Side-chain swaps in a nanobody against a cyanobacterial response regulatory domain

The target is a response regulatory domain-containing protein from Cyanobacteriota, possibly a single domain of it.

Target sequence: MRKILVIEDESLIRDNLLELLEIEGFDAIGADNGQAGVEIAKEFHPDVILCDVMMPKLDGYGVLEALRQEPSTADTKFVFLTASADQINLMKIRGLGIDHILKPFNVDKFLTLLEHQNS

Starting nanobody, numbered sequentially along the chain: EVQLLESGGGEVQPGGSLRLSCAASGFTGIIPLMSWYRQAPGKQREWVSTIDLGGSTNYAESVKGRFTISRDNAKNTLYLQMSSLRAEDTAVYYCAAFEATYRGRGGYVVSGGGYWGQGTLVTVKP

Structure prediction before any mutation:
């Protein structure tokens, strides 16, 4: 069973995504802020981390940096959640070579991204 | 007030066994994950094992096949059965737990950092 960590401060977005993941048979845990996300990742050992770009205090870039510095999470698949209207962050994410998923979620694209991790 | 209290540490000969316990109290939410860590003198603290609320387990490669993690969800108590102990297992063993909110169909959500116990010493004699 694939383990997914969702790091997203907006409760409606986070809870809908966790529900979708549960329906699709994933083992998912949420974190409602970046720091909690970094800490639980070391314990949960997720196969994929889905992380919002824009969060107060520790944003998605800070989360990525922290996870990459920790040996247990340095190689974990990381996918940004971002708004389609945020052209600056979309350019930056592309420059980093990190996958992303647009909000609001396209379910088919979302599942396709997660299935590529199964090859 | 949240407390994690480890017990069961002691001295043991190589090849011996010990069972560690960690009693969790003062939590108002759900504890979806509980873990053991250890820290040998002069070394960084390292992850040993984790068990989730449903009983799914993960282990560090160095302890696979020798250590067994378990939990009693009714008592919020974590255990570590250690066997085939080696000198390199000598360390202070720490219990860690995360508190989470159940979101119904949305699963569990953590908001804070984890909690740590004070540790229990395991010494494997040469």
């Amino acid at each position: 069973m694939r383990k997914i960590l969702v790091i997203e401060d907006e409760s409606l977005i986070r809870d809908n995504l966790l529900e979708l993941l549960e329906i699709e048979g994933f083992d998912a845990i949420g974190a409602d802020n970046g720091q909690a996300g970094v800490e639980i990742a070391k314990e949960f050992h997720p196969d994929v981390i889905l992380c919002d770009v824009m969060m107060p205090k520790l944003d998605g870039y800070g989360v990525l940096e922290a996870l990459r510095q920790e040996p247990s999470t340095a190689d974990t698949k990381f996918v940004f959640l971002t708004a389609s209207a945020d052209q600056i962050n979309l350019m930056k994410i592309r420059g980093l070579g990190i996958d992303h998923i647009l909000k609001p979620f396209n379910v088919d694209k979302f599942l396709t991204l997660l299935e590529h991790q199964n090859s | 007030e949240v407390q994690l209290l480890e017990s069961g540490g002691g001295e043991v000969q190589p090849g011996g066994s010990l069972r560690l316990s960690c009693a969790a109290s003062g939590f108002t939410g759900i504890i979806p994950l509980m873990s053991w860590y250890r820290q040998a003198p002069g070394k960084q603290r390292e992850w040993v094992s984790t068990i989730d609320l449903g009983g799914s387990t993960n282990y560090a490669e160095s302890v696979k096949g020798r250590f067994t993690i378990s939990r009693d969800n009714a008592k919020n108590t974590l255990y570590l059965q250690m066997s085939s102990l080696r000198a390199e297992d000598t360390a202070v063993y720490y219990c860690a737990a995360f508190e989470a909110t159940y979101r119904g169909r949305g699963g569990y959500v953590v908001s804070g950092g984890g909690y740590w116990g004070q540790g229990t010493l395991v010494t494997v004699k040469p």

All structures and binding outcomes described here are computed, not measured.

The first candidate makes two swaps in the binder's CDR3 loop, G107Y and V109T. G107 only grazes target E22, while V109 rests against target R14, G30, A31 and D32. The pair is computed to be unfavorable, and the starting design remains the parent, the best design so far. No reliable bound structure emerges, so crowding by the tyrosine cannot be told apart from a poor fit of the more polar threonine.

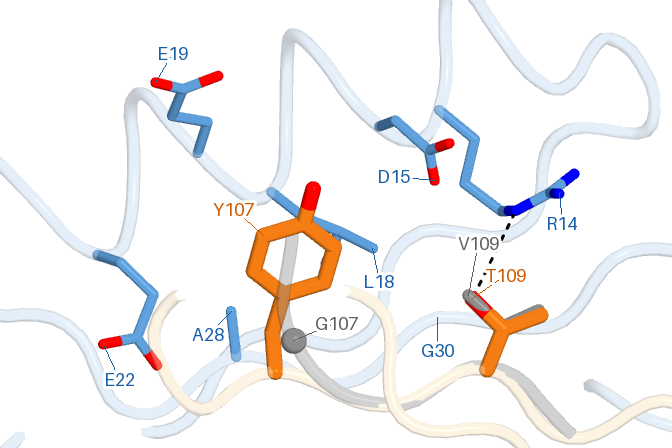
Binder swaps G107Y and V109T, with old side chains in gray, new ones in orange, and target residues including R14, E22 and G30 in blue. Only one of the repeated predictions is pictured each time, with dashes for its possible hydrogen bonds; only those that persist from model to model count as bonds in the text.

The next candidate combines F98L and R105N, also in CDR3. F98 lies against target helix residues E39, I40 and E43, and R105 forms a salt bridge with target E19. This design is expected to be a weaker binder and is dropped. Its placement is uncertain, and losing either the broad aromatic ring or the charge pair could be responsible.

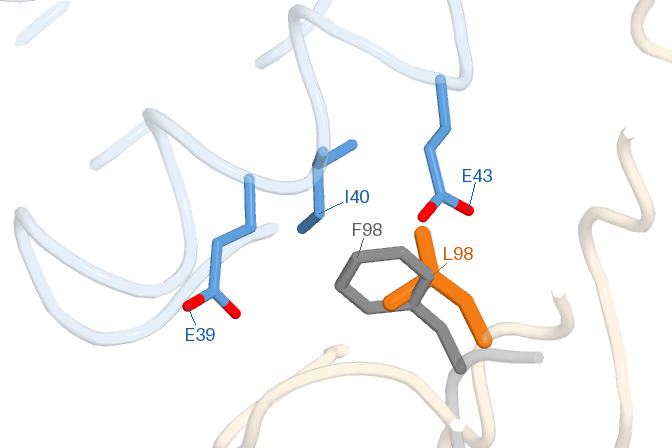
Binder swap F98L beside target E39, I40 and E43.

In CDR2, T50Y is paired with D52E. T50 donates a hydrogen bond to the backbone of target E43, and D52 sits near the similarly charged target D27. The swaps are predicted to be advantageous, and this candidate becomes the parent. Y50 leans on target H45, while E52 forms a salt bridge with target K3 despite staying near D27. Binder F98 gains contact with target I29 and F44, although binder S35 and Y37 lose their hydrogen bonds to E43. Longer reach plausibly helps, but neither swap can be credited alone.

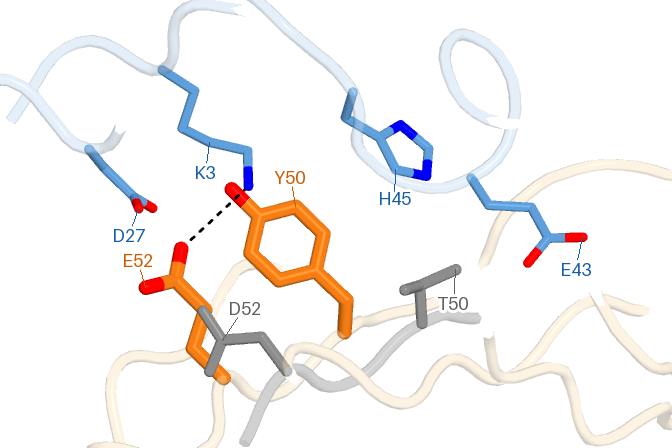
Binder swaps T50Y and D52E with target K3, D27, E43 and H45.

G107T and V109Q are then tried together. G107 has no persistent target partner, whereas V109 covers target R14 and G30 through D32. The combination is expected to hurt greatly and is not kept. The candidate has no dependable position on the target, leaving no contacts to explain the loss.

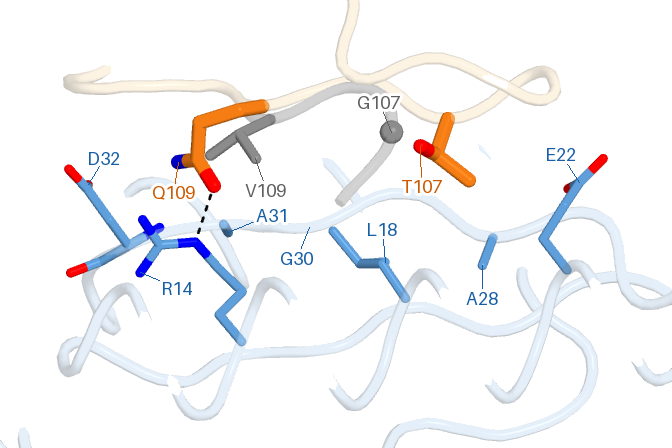
Binder swaps G107T and V109Q near target R14, L18, E22 and G30 through D32.

Another candidate carries only V109Q, replacing the valine that lies against target R14 and G30 through D32. It is computed to be strongly unfavorable, and the parent stands. Again no bound structure can be trusted. The glutamine is therefore enough to cause a large loss in this parent, perhaps because a flexible polar chain gives up valine's compact fit without securing hydrogen bonds in return.

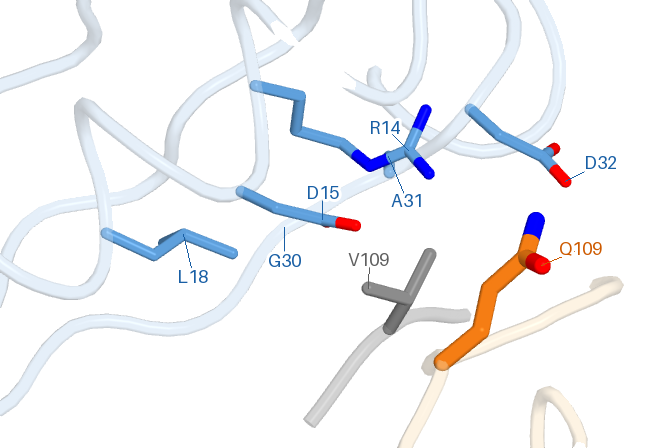
Binder swap V109Q, superimposed on the parent's pose, with target R14, G30, A31 and D32.

The following candidate replaces two CDR3 glycines through G107T and G114K. G107 lacks a steady contact, and G114 only brushes target I40 and E43. The swaps are predicted to be tolerated, with no clear gain, so the parent is retained. T107 meets target L18 and E22, and K114 forms a salt bridge with target E43. Binder S35 and Y37 regain their hydrogen bonds to E43, but losses elsewhere, including binder W47 against target H45 and binder F98 against target I29, may offset these additions.

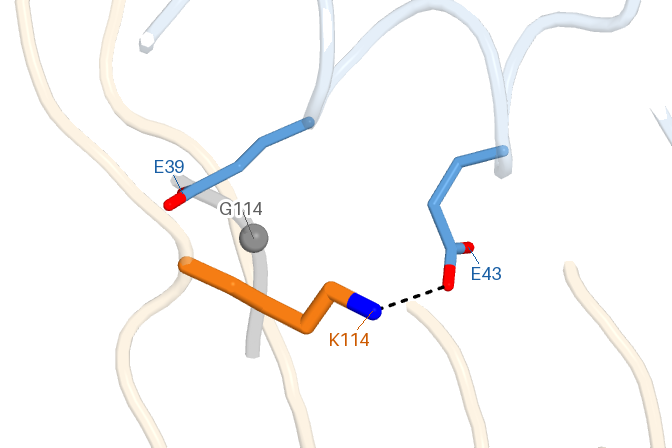
Binder swap G114K beside target E39 and E43.

L33Q in CDR1 is next combined with F98S. L33 touches target F44, and F98 spans target I29, I40, E43 and F44. This candidate is expected to be a much weaker binder and is discarded. Its contacts cannot be assigned reliably, but both swaps put polar groups against a largely hydrophobic patch, which probably leaves that surface poorly covered.

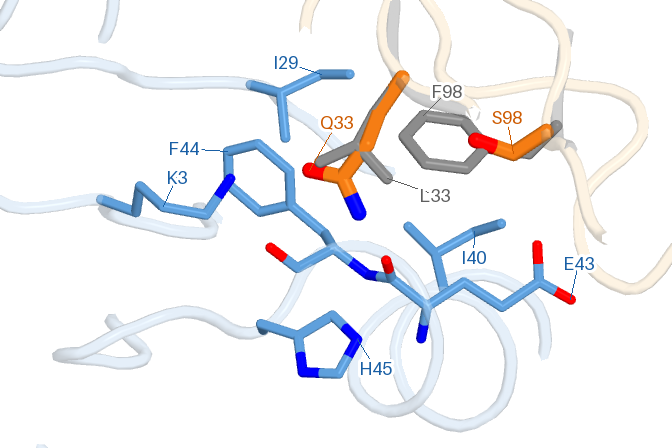
Binder swaps L33Q and F98S, superimposed on the parent's pose, with target I29, I40, E43 and F44.

A further candidate joins S35K in CDR1 with V109Q. S35 makes marginal contact with target E43, and V109 sits against target R14 and G30 through D32. The pair is predicted to be severely damaging and is not adopted. No convincing complex forms in the prediction. Because V109Q alone already does comparable harm in this parent, the result says little about the lysine.

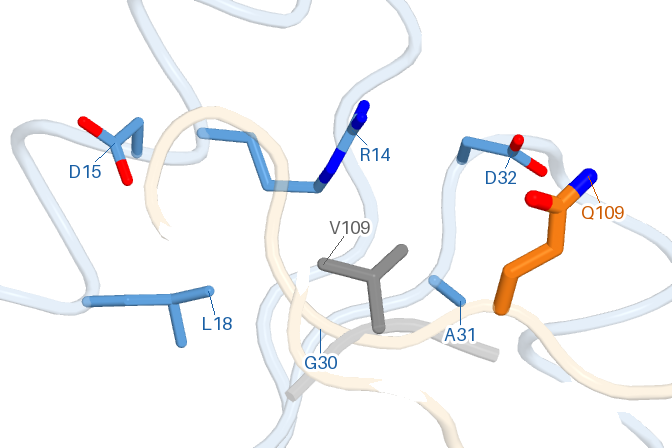
Binder swap V109Q among target R14, D15, L18 and G30 through D32.

G107T is next paired with Y115N, also in CDR3. Neither original residue holds a steady contact with the target. The pair is computed to be favorable and is carried forward in a new parent. T107 settles against target L18 and E19, and binder R103 gains contact with target D15, while N115 has no lasting partner. Threonine may fill space that glycine leaves empty, but its earlier pairing with G114K brings no net gain, so an indirect contribution from N115 is also possible.

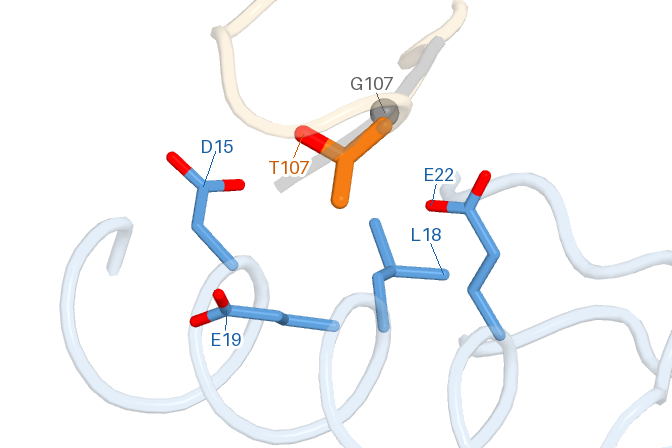
Binder swap G107T with target D15, L18, E19 and E22.

The single swap I30S alters a CDR1 residue that has no consistent target contact. It is expected to hurt, and I30 stays. S30 has no steady partner either. Elsewhere, binder F98 loses target F44, binder T107 trades target E19 for E22, and binder R103 gains a salt bridge with target D15. These mixed changes do not clearly explain the result; the isoleucine may support the shape of its loop.

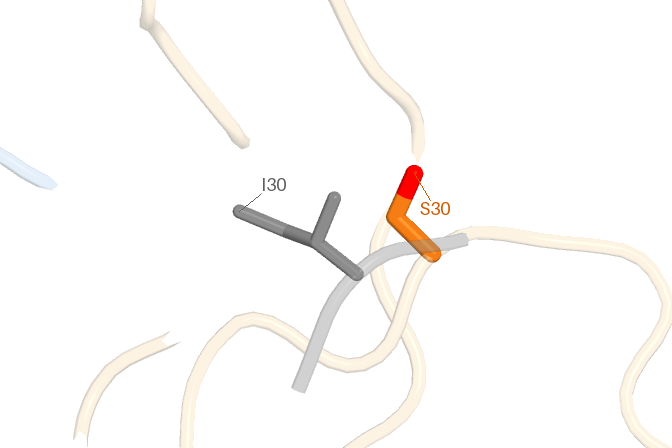
Binder swap I30S, with no target residue near enough to be drawn.

Y50D and F98E exchange two aromatic residues for acids. In the current parent, Y50 hydrogen-bonds to target K3 and touches H45, while F98 covers target I29, I40, E43 and F44. The candidate is computed to be highly unfavorable and is set aside. Its binding mode is unresolved, but E98 would likely bring negative charge to a hydrophobic patch bordered by target E39 and E43. Removing the tyrosine may add to the cost.

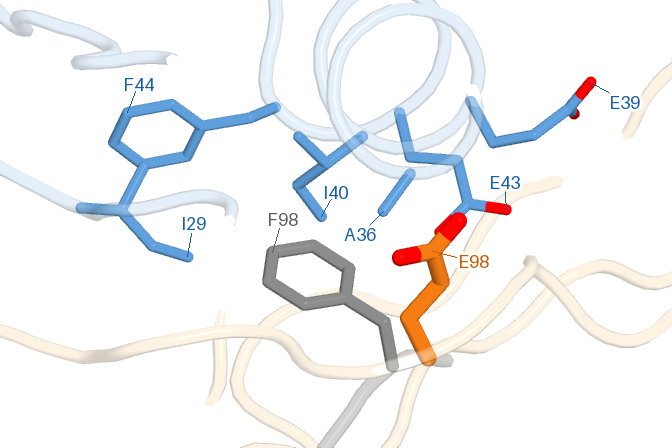
Binder swap F98E with target I29, E39, I40, E43 and F44.

The next candidate carries E52N, V109M and G114R. E52 pairs with target K3 near D27, V109 rests on target R14 and G30 through D32, and G114 skims target E39, I40 and E43. Together the swaps are predicted to be very damaging, and the parent is unchanged. There is no trustworthy pose to inspect. Loss of the K3 salt bridge and added bulk at either CDR3 site are all plausible causes.

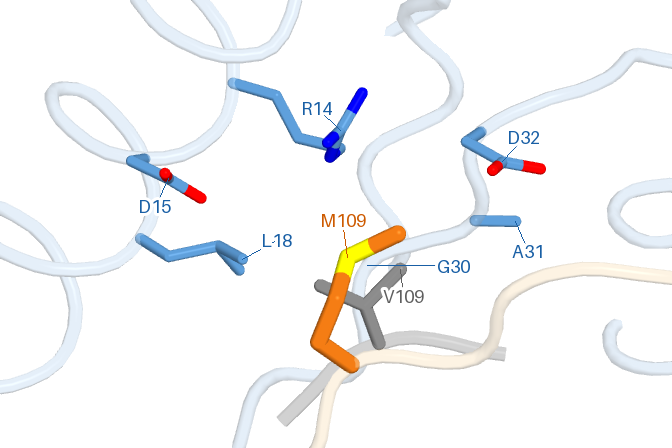
Binder swap V109M near target R14, G30, A31 and D32.

The reversion Y50T is then combined with V110A in CDR3. Y50 engages target K3 and H45, while V110 touches target I40 and makes backbone hydrogen bonds with target G30 and D32. The result is expected to be a far weaker binder and is not retained. T50 returns to target E43, and A110 preserves the backbone bonds and the I40 contact, but binder F98 loses target I29 and F44. Thinner hydrophobic packing is a likely reason, although the effects of the swaps are not separated.

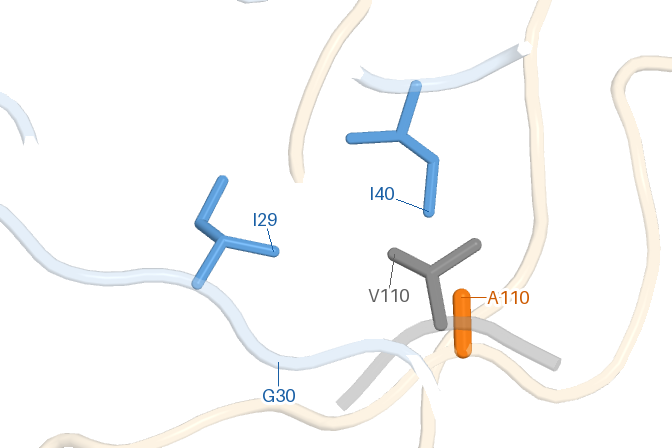
Binder swap V110A beside target I29, G30 and I40.

Another candidate brings together Y50T, V109Q and G114K. Y50 contacts target K3 and H45, V109 lies on target R14 and G30 through D32, and G114 lightly touches target E39, I40 and E43. The combination is expected to be a stronger binder and becomes the parent. The nanobody shifts on the target, and Q109 hydrogen-bonds to target R14 and the G30 backbone. K114 forms salt bridges with target E39 and E43, T50 rests against E43, and binder S35 and Y37 recover their hydrogen bonds to that glutamate. Each swap has appeared earlier in a candidate that brings no gain, so context evidently matters. The shifted pose may give glutamine a hydrogen-bonding geometry that the earlier parent does not offer.

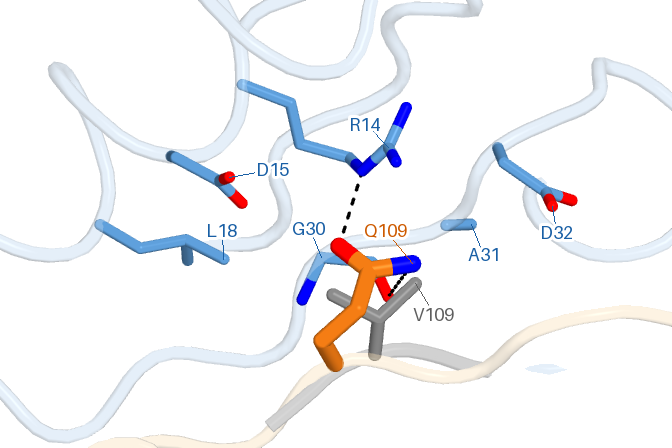
Binder swap V109Q with target R14, D15, L18 and G30 through D32.

Y102R changes a CDR3 tyrosine with no stable target contact. The swap is expected to help and passes into the parent. R102 also lacks a steady partner, but target E22 gains hydrogen bonds from binder T107 and the backbones of binder R105 and G106, as T107 leaves target L18. The benefit appears indirect, perhaps arising from a changed loop conformation or from longer-range attraction to the acidic target.

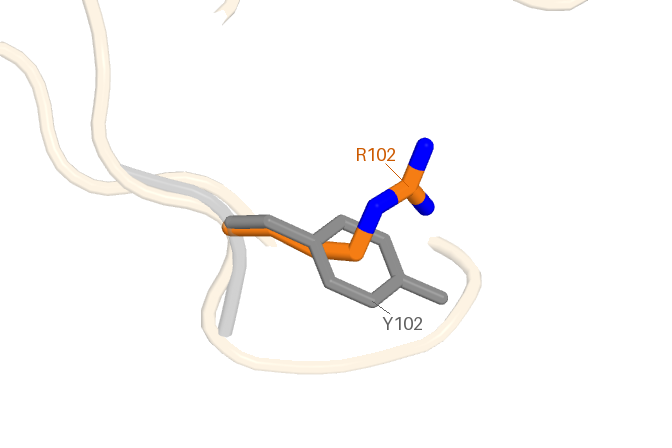
Binder swap Y102R, with no target residue within drawing range.

F98R is next tested with the reversion T107G. F98 now lies against target E39 and I40, and T107 hydrogen-bonds to target E22 and touches A28. The pair is computed to be strongly unfavorable and is rejected. R98 reaches target A36 and forms a salt bridge with E39, and G107 bonds to target E22 through its backbone, but binder G106 loses its backbone pairing with target A28. The new charge pair apparently cannot make up for the missing ring, a more flexible loop, or both.

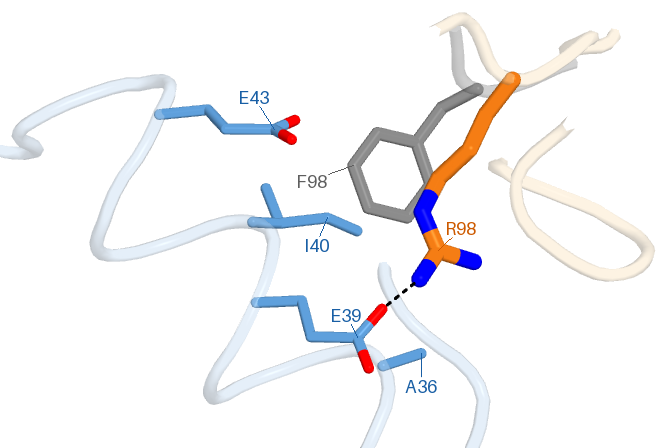
Binder swap F98R with target A36, E39, I40 and E43.

S35G is combined with G104A in CDR3. S35 hydrogen-bonds to target E43, and G104 makes only glancing contact with target E22. The swaps are predicted to be highly damaging, so the parent stands. G35 has no steady contact. A104 presses against E22 and binder R103 forms a salt bridge with it, but the hydrogen bonds to E22 from binder R105, G106 and T107 disappear. Disturbed bonding around either glutamate could account for the loss, even though binder T50 gains a bond to E43.

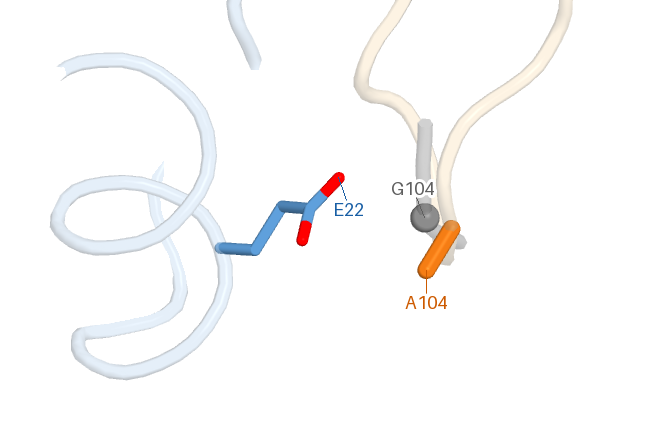
Binder swap G104A beside target E22.

The best design overall is the parent established by Y102R. It differs from the start by D52E, Y102R, G107T, V109Q, G114K and Y115N, with position 50 restored to threonine. It is expected to be a much stronger binder than the starting nanobody, and its interface is predicted with confidence.

Final sequence: EVQLLESGGGEVQPGGSLRLSCAASGFTGIIPLMSWYRQAPGKQREWVSTIELGGSTNYAESVKGRFTISRDNAKNTLYLQMSSLRAEDTAVYYCAAFEATRRGRGTYQVSGGKNWGQGTLVTVKP

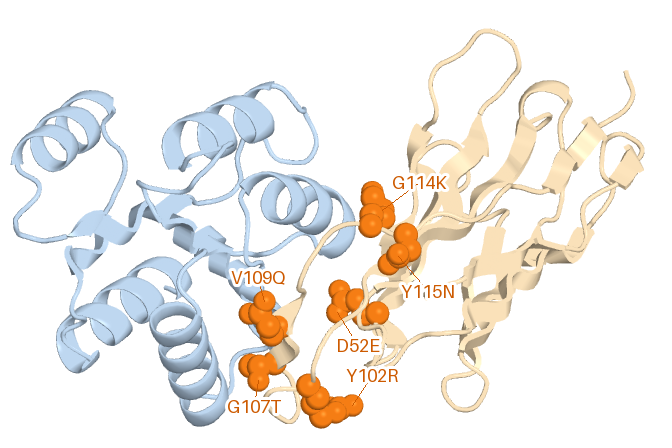
The whole final complex, with the target in pale blue, the binder in pale orange and side chains that differ from the start as orange spheres.

The predictions favor a binder that pairs its CDR3 backbone with the target's strand and covers the neighboring hydrophobic patch. Binder G106, Y108 and V110 supply backbone bonds to target A28 and G30, while L33, F98, Y108 and V110 cover target I29, I40 and F44. An aromatic ring at 98 and aliphatic side chains at 33 and 110 suit this surface. Every candidate that replaces F98 fares worse, although each also carries another swap.

Around that patch, the predictions favor complementary charges and hydrogen bonds. Binder E52 faces target K3, R103 faces target D15, and K114 faces target E39 and E43. Hydroxyl groups on binder S35 and Y37 engage target E43, while T107 and the preceding backbone hold target E22. At binder position 109, glutamine is favored only in the shifted pose seen with T50 and K114; otherwise the candidates that keep valine do better. Binder I30 and R102 are preferred even without steady contacts. The changes to avoid are small or polar replacements over the hydrophobic patch, and new salt bridges that come at the expense of existing packing or hydrogen bonds.